# Shaping an antibody against an Imm45 immunity protein

The target is an Imm45 family immunity protein from Gammaproteobacteria.

Target sequence: MKKLIDHPEGFASHGTILRFPAEWPYEDIVDMMLISIPDGDSEFGLVVTTGHKAGLILVKLPGECESPFGRGVRHEWLISNWDKWIYPECNASDVHFMENYPPASSERGRTT

The binder is an antibody Fv, which starts as: VH: QVQLVQSGAEVKKPGSSVKVSCKASGYTNPRMVISWVRQAPGQGLEYLGYIRFYNGSANYNEKFKGRVTITADKSTSTAYMELSSLRSEDTAVYYCARGLLYFGIIPHLRVWGQGTMVTVSS VL: DVVMTQSPLSLPVTLGQPASISCRSSQSVVDSDGDTFLNWFQQRPGQSPRRLIYKNSKRSSGVPDRFSGSGSGTDFTLKISRVEAEDVGVYYCMQDLHTPLTFGQGTKLEIK

In silico complex, binder last:
Amino acid sequence: MKKLIDHPEGFASHGTILRFPAEWPYEDIVDMMLISIPDGDSEFGLVVTTGHKAGLILVKLPGECESPFGRGVRHEWLISNWDKWIYPECNASDVHFMENYPPASSERGRTT
Amino acid sequence: QVQLVQSGAEVKKPGSSVKVSCKASGYTNPRMVISWVRQAPGQGLEYLGYIRFYNGSANYNEKFKGRVTITADKSTSTAYMELSSLRSEDTAVYYCARGLLYFGIIPHLRVWGQGTMVTVSS
Amino acid sequence: DVVMTQSPLSLPVTLGQPASISCRSSQSVVDSDGDTFLNWFQQRPGQSPRRLIYKNSKRSSGVPDRFSGSGSGTDFTLKISRVEAEDVGVYYCMQDLHTPLTFGQGTKLEIK
């Protein structure tokens, strides 16, 4: 996984996994997936994908998070707005990401 | 870096009211929960109540029945605590503290304001 | 209301020695999922309270590992393995399962 702050000029599309340290009610490390929300004021939200809170939608992100040319959510917006919109209990500098979970394979032993 | 900044000290007469503010700088998160806790000089901590920003729902300690009102202004990320019919025993430092609502669960009192001294004297 | 009873109320300790503070609740502070709603706060002289421990045994970010919480049901303990000068202050337990939230009386820790 890559550090988010090392890629400020990047974009996150639907399926992007954000992994970061957390506190109860999450586990010590939590994953959230960027999802497409088909019927809201914004096109993107975050859903929890790990632990006993998996499947719950954390937030609908505001329209200002989006790339002007449909490339998804701007990394620089995520970094600058981490505390306000996502999870103020950790620093954006501790956030890692990957483009998606690896495709399922019976021959692979790794998910990273 | 969320900080809670409270309004300044107040001196009040018995029977009056006081309204203390608590601003969460840099915060628009609807999951914010602001609690109010007071501490009389040389005494311990006493819970007054909390408010959920997303719907304005407040929870109160029954001990303050009808004297405390907690409100929130989402647009300024500010909570208010008003205590009416003040008595000398209401002299205390009043703290706000922040939790966040996570799917029905509130990990309370994670971040604290600097406190507001309210002195009730004739 | 759930009554939280701390002992001792005054705790003089020699620098570098361990310290232990007890807290007992008048009712269980464990929910149906097995989560323990017991917290510990430190208040240094002239300062706002600071959360040390939440969920019985979890340290808040930035809290040194010399602080530990333990216990079950209604009986809980905060331990400091080696007391330092900066640990002077008043320590409070608090339960947040039952409304209203209630604190112990406080334990004043002083250096001999």

The site spans three stretches of the target, Glu23 to Asp28, Val48 to Val59 and Asp83 to Glu89, mixing aromatic, aliphatic and charged side chains. Numbering runs sequentially along each chain, without an antibody scheme.

All structures and effects of mutations here are computed, not measured. Each design is compared with the template, the best design so far. The first template is the starting antibody, which cannot be placed reliably on the target.

## Around target Trp24

Design 1 combines heavy-chain P107T with light-chain F37L+H98Q. The change is predicted to help binding greatly. A defined complex appears, with heavy-chain Thr107 and light-chain Leu37 against target Trp24, while light-chain Gln98 makes no lasting contact. A smaller leucine and a loop freed of proline may accommodate the bulky indole, but no mutation is tested alone. This becomes the template.

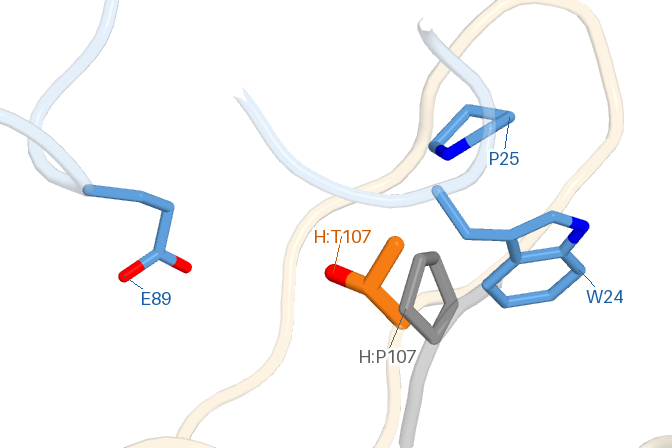
Heavy-chain P107T near target Trp24, Pro25 and Glu89, with the old side chain gray, the new one orange and target residues blue. These views use one predicted model apiece and draw its polar contacts as dashes; the text goes by what most predictions agree on, which may be fewer bonds.

Design 2 makes heavy-chain M32Q+A58T and light-chain D31H. Versus the template, it is predicted to bind far worse. The antibody loses its defined placement. None of the replaced residues steadily touches the target, so contacts do not explain the loss.

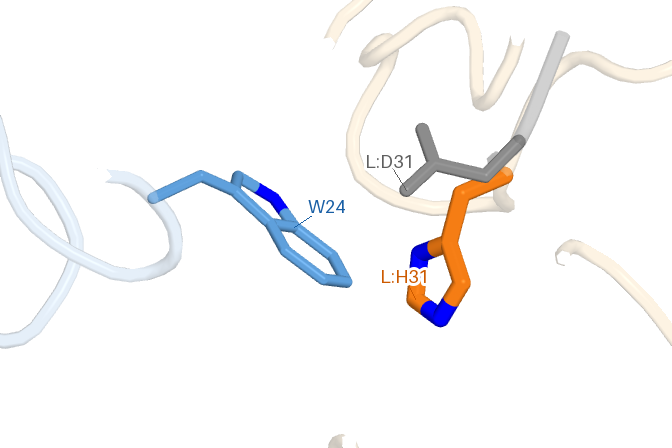
Light-chain D31H near target Trp24.

## Target Lys53 and the Asp83 to Glu89 stretch

Design 3 is heavy-chain N29S+P30I+I105D. For this binder, the set is about neutral for predicted binding. Heavy-chain Ser29 gives up the asparagine's hydrogen bonds to the backbone of target Asp83 and Lys84, but heavy-chain Ile30 gains a backbone hydrogen bond with target Lys84 and packs against it and Trp85. Heavy-chain Asp105 adds a salt bridge to target Lys53. Elsewhere, contacts with target Ile86 and Trp24 are lost. Gains and losses plausibly cancel, and the template stays.

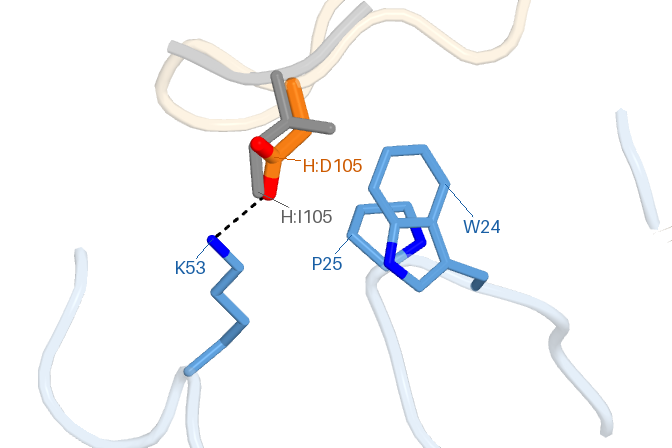
Heavy-chain I105D with target Trp24, Pro25 and Lys53.

Design 4, heavy-chain N29S+M32Q+I105D, is a large loss for predicted binding. No reliable complex forms. It differs from design 3 only by carrying M32Q and lacking P30I. Heavy-chain Met32, also replaced in design 2, may support its loop, or heavy-chain Ser29 may need the neighbouring isoleucine.

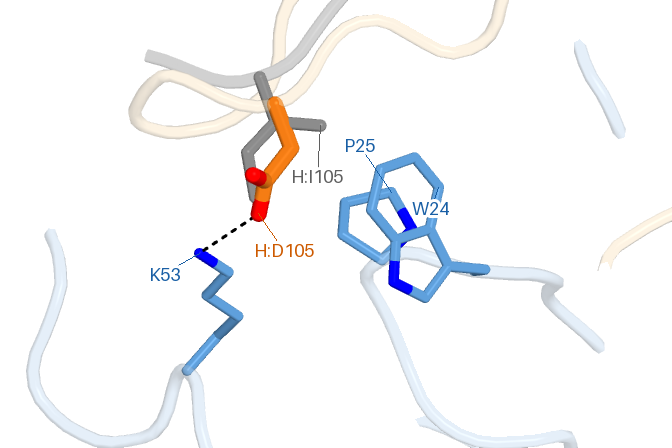
Heavy-chain I105D beside target Trp24, Pro25 and Lys53.

In design 5, the effect of heavy-chain N29Y+R31V+I105M on modelled binding is strongly negative. In the template, heavy-chain Arg31 hydrogen-bonds to the backbone of target Leu58, Trp85 and Ile86. Valine has neither the reach nor the side-chain donors for this, and the hydrogen-bonding heavy-chain Asn29 goes too, which may explain why the placement becomes uncertain.

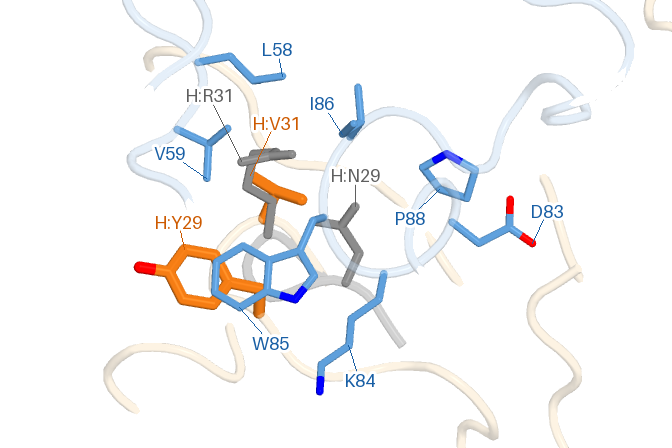
Heavy-chain N29Y+R31V laid onto the template's pose, near target Leu58, Asp83, Lys84, Trp85 and Ile86.

In design 6, the heavy-chain L100M change is predicted to be roughly neutral for binding. Both side chains rest on target Pro88, suggesting that either nonpolar shape suits its ring. Light-chain Asp33 loses its contact with target His52. The template keeps leucine.

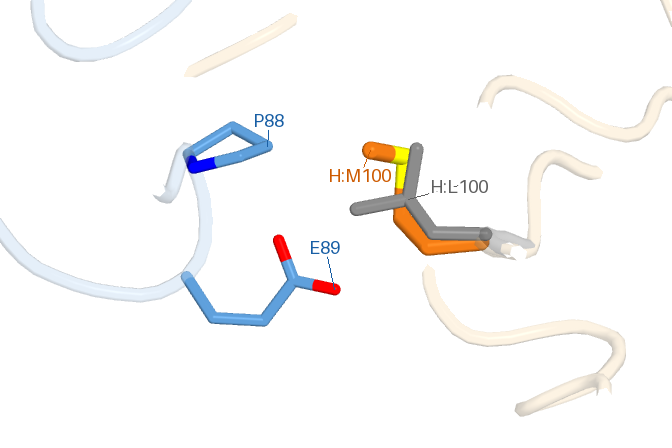
Heavy-chain L100M with target Pro88 and Glu89.

Design 7 is heavy-chain Y27R+R98Q+R110N. Versus the template, it is expected to bind far worse. It removes the salt bridges from heavy-chain Arg98 to target Glu89 and from heavy-chain Arg110 to target Glu23 and Glu89, along with the tyrosine ring against target Asp83 and Lys84. No dependable pose remains, possibly because neutral amides cannot balance those acids.

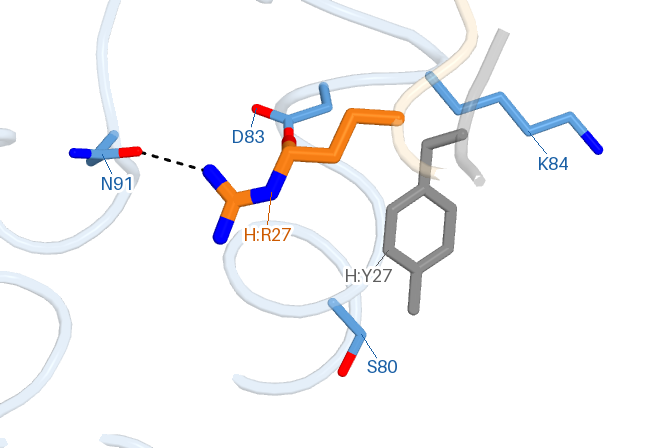
Heavy-chain Y27R near target Asp83 and Lys84.

Design 8 joins heavy-chain T28I+I105D to light-chain N56V. For this binder, the combination helps predicted binding. Where isoleucine touches only target Trp24, heavy-chain Asp105 also meets target Pro25 and pairs with Lys53. Light-chain Asp31 gains a hydrogen bond to target Trp24. Heavy-chain position 28 still only grazes target Lys84, and light-chain position 56 still has no steady contact. The salt bridge is an appealing explanation, but design 3 has it without a net gain. All three mutations enter the template.

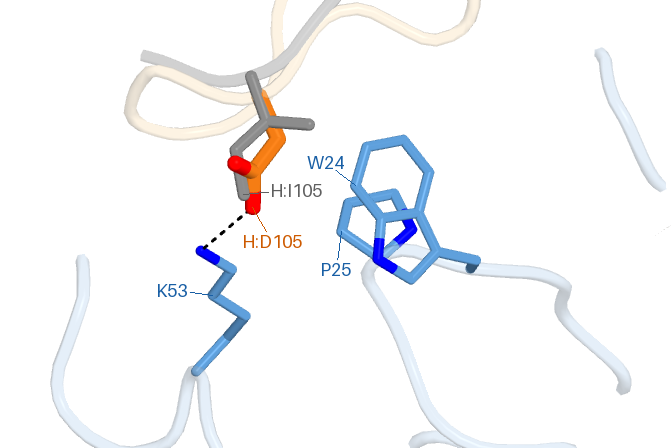
Heavy-chain I105D among target Trp24, Pro25 and Lys53.

Design 9, heavy-chain R98Y+D105T with light-chain D35Y, is a large loss for computed binding. The charges that pair with target Glu89 and Lys53 both disappear, and a bulky ring replaces light-chain Asp35 beside target Trp24. Any of these could explain why the antibody no longer settles into place.

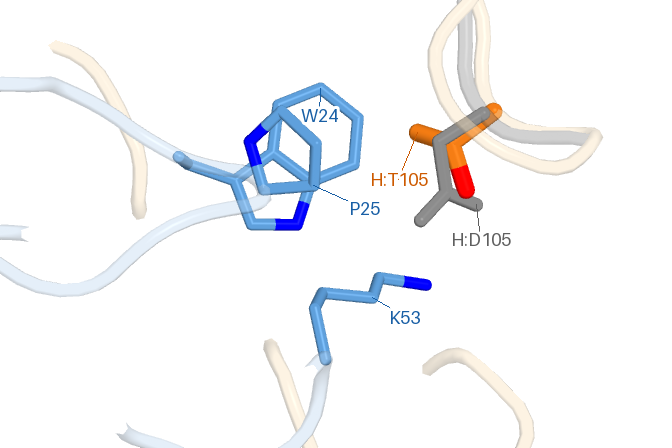
Heavy-chain D105T with target Trp24, Pro25 and Lys53.

## The Leu58 pocket and the nearby target backbone

Design 10 makes heavy-chain F103Y+T107V and light-chain Y54H. Their predicted effect on binding is strongly negative. Heavy-chain Phe103 nestles among target Tyr26, Val48, Lys53, Leu56, Ile57 and Leu58, whereas tyrosine retains only Leu56. The other two positions keep their partners, target Trp24 and Glu23. A likely reading is that this largely nonpolar pocket does not accept the added hydroxyl.

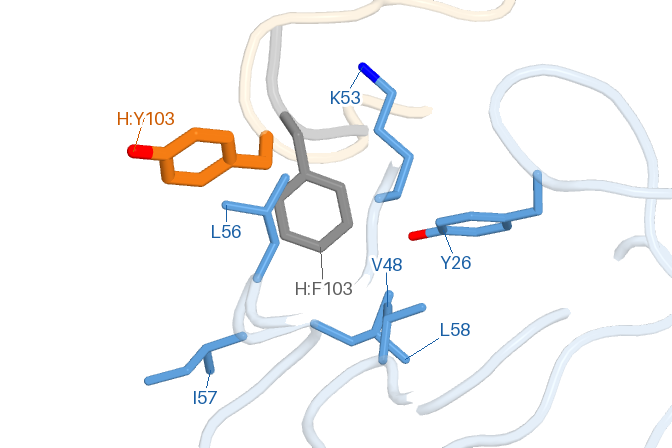
Heavy-chain F103Y with target Tyr26, Val48, Lys53, Leu56, Ile57 and Leu58.

In design 11, the heavy-chain N29R change is predicted to hurt binding badly. Arginine merely brushes target Lys84 and Trp85, forfeiting the hydrogen bonds to the backbone of target Asp83 and Lys84. Heavy-chain Tyr27 also leaves target Asp83, and light-chain Asp31 loses its bond to target Trp24. Arginine has donors, but is probably too long to place them here.

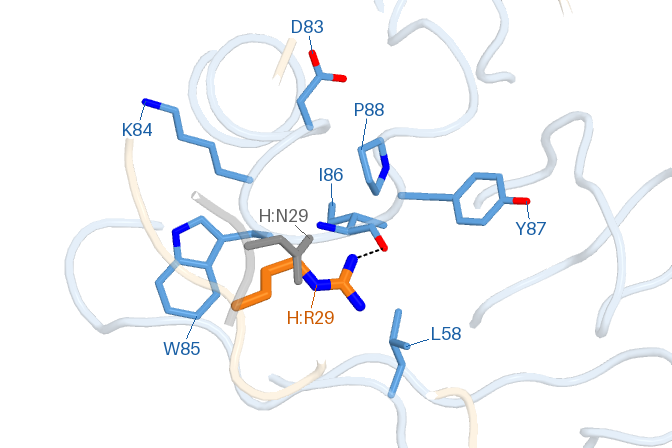
Heavy-chain N29R near target Asp83, Lys84 and Trp85.

Design 12 carries heavy-chain R31L+D105W and light-chain L37F. Versus the template, it binds far worse in the prediction. Heavy-chain Leu31 keeps none of the arginine's contacts with target Leu58, Trp85 and Ile86. Heavy-chain Trp105 touches target Lys53 but cannot pair with its charge, while light-chain Phe37 still meets target Trp24. Nonpolar bulk seems a poor substitute for the lost polar bonds.

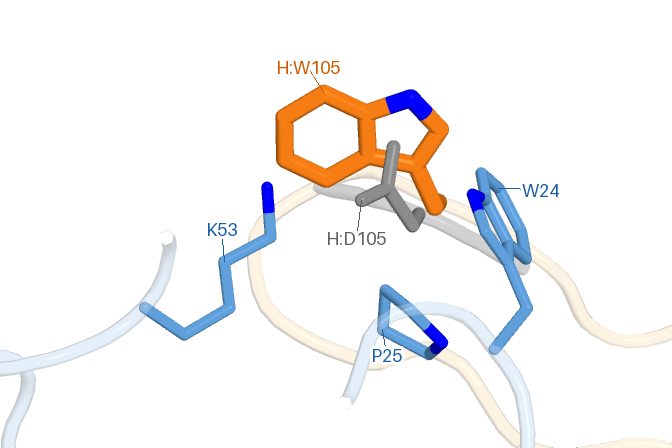
Heavy-chain D105W with target Trp24, Pro25 and Lys53.

Design 13 is heavy-chain N29K. For this binder, it greatly hinders modelled binding. Lysine finds no steady partner, and heavy-chain Tyr27 and Arg31 lose contacts with target Asp83 and Trp85, respectively. New contacts from heavy-chain Ile28 to target Lys84 and Trp85 do not compensate. As with arginine, a long, positive side chain near target Lys84 may displace the loop.

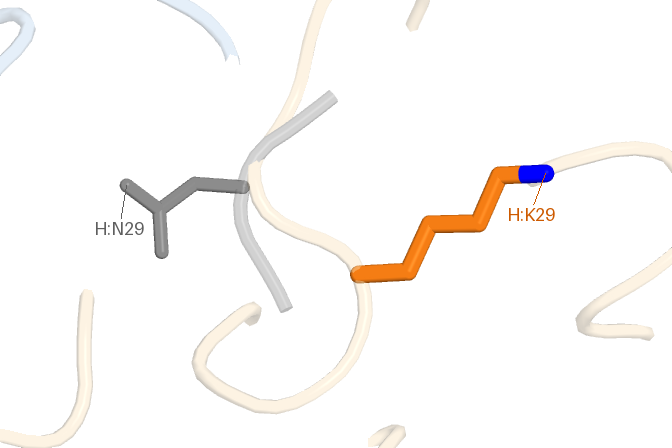
Heavy-chain N29K, with the old binder laid onto the new pose and no target residue near enough to draw.

## The Trp24 and Lys84 flanks of the target

Design 14, light-chain D96N, is a gain for predicted binding. The aspartate has no steady contact, and the asparagine only skims target Trp24. Elsewhere, heavy-chain Pro30 comes to rest on target Lys84. These small shifts hardly explain the gain, though removing a charge may settle the surrounding loops. The mutation joins the template.

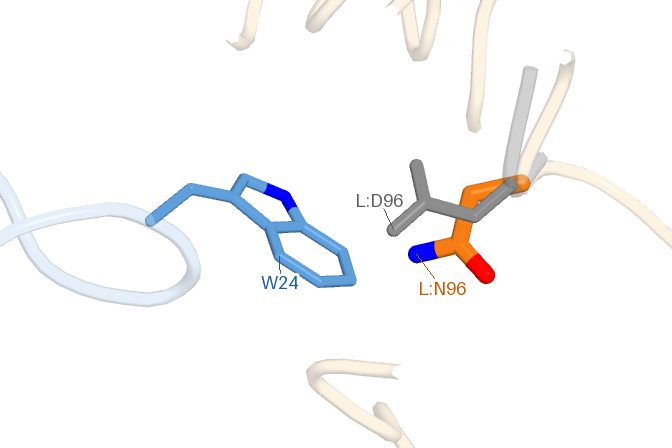
Light-chain D96N near target Trp24.

In design 15, the effect of heavy-chain N29S+P30I+S57D on computed binding is positive. As in design 3, the asparagine's hydrogen bonds go, while heavy-chain Ile30 bonds backbone to backbone with target Lys84 and adds packing on target Trp85. Unlike proline, isoleucine has a backbone NH to donate. Heavy-chain Asp57 makes no lasting contact, and light-chain Asp33 gains a salt bridge to target Lys53. The credit cannot be divided, and all three mutations carry forward.

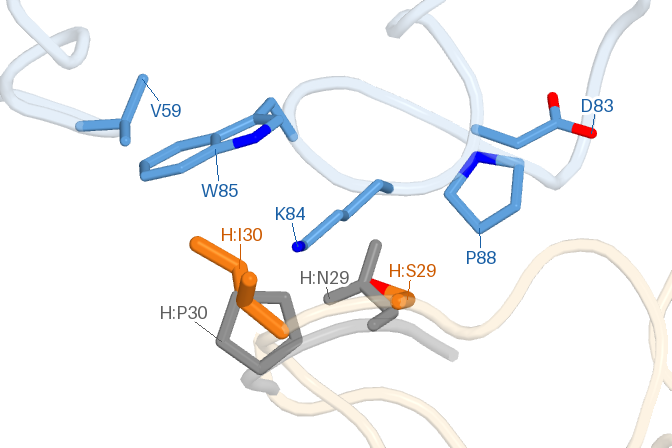
Heavy-chain N29S+P30I near target Asp83, Lys84, Trp85 and Pro88.

## Target Glu89 and the pocket

Design 16 combines heavy-chain R98L+F103L with light-chain L37P. The change is predicted to hurt binding severely. Heavy-chain Leu98 loses the salt bridge to target Glu89, and heavy-chain Leu103 stays in the pocket but no longer reaches target Val48 or Ile57. Light-chain Pro37 still touches target Trp24. An underfilled pocket and a lost charge pair plausibly outweigh new hydrogen bonds from heavy-chain Ser29 to the target backbone.

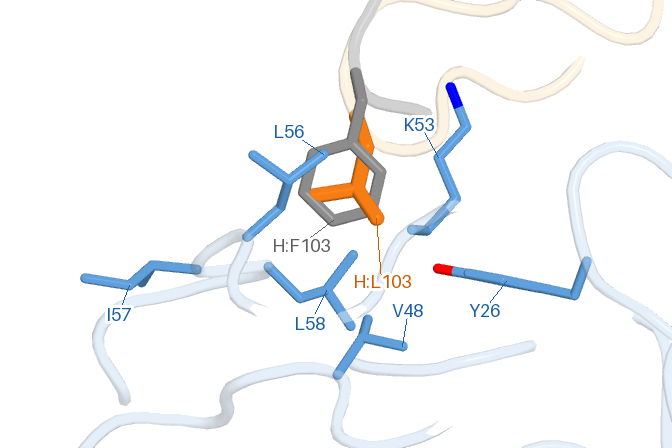
Heavy-chain F103L with target Tyr26, Val48, Lys53, Leu56, Ile57 and Leu58.

## The whole interface

Design 15 is the best overall, with a confidently modelled interface and far better predicted binding than the start. It carries heavy-chain T28I+N29S+P30I+S57D+I105D+P107T and light-chain F37L+N56V+D96N+H98Q.

Final sequence: VH: QVQLVQSGAEVKKPGSSVKVSCKASGYISIRMVISWVRQAPGQGLEYLGYIRFYNGDANYNEKFKGRVTITADKSTSTAYMELSSLRSEDTAVYYCARGLLYFGDITHLRVWGQGTMVTVSS VL: DVVMTQSPLSLPVTLGQPASISCRSSQSVVDSDGDTLLNWFQQRPGQSPRRLIYKVSKRSSGVPDRFSGSGSGTDFTLKISRVEAEDVGVYYCMQNLQTPLTFGQGTKLEIK

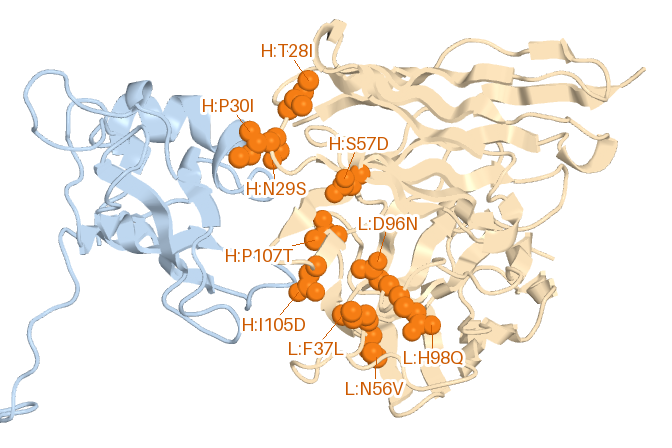
The final complex, with the target pale blue, the binder pale orange and side chains that differ from the start as orange spheres.

The predictions favor phenylalanine at heavy-chain 103 to fill the nonpolar pocket, and modest side chains around target Trp24, including heavy-chain Thr107 and light-chain Leu37. Nearby, light-chain 96 does better as asparagine than aspartate. They also favor complementary charges: heavy-chain Arg98 and Arg110 for target Glu89, the latter also for target Glu23, and heavy-chain Asp105 and light-chain Asp33 for target Lys53. The target backbone around Lys84 and Trp85 calls for hydrogen bonds, supplied by heavy-chain Arg31 with either Asn29 or the Ser29 and Ile30 pair.

The clearest thing to avoid is a long, positive side chain at heavy-chain 29. On less direct evidence, since these mutations come in groups, the predictions also disfavor replacing the interface arginines, removing the charge at heavy-chain 105, and giving the pocket a smaller or more polar occupant than phenylalanine.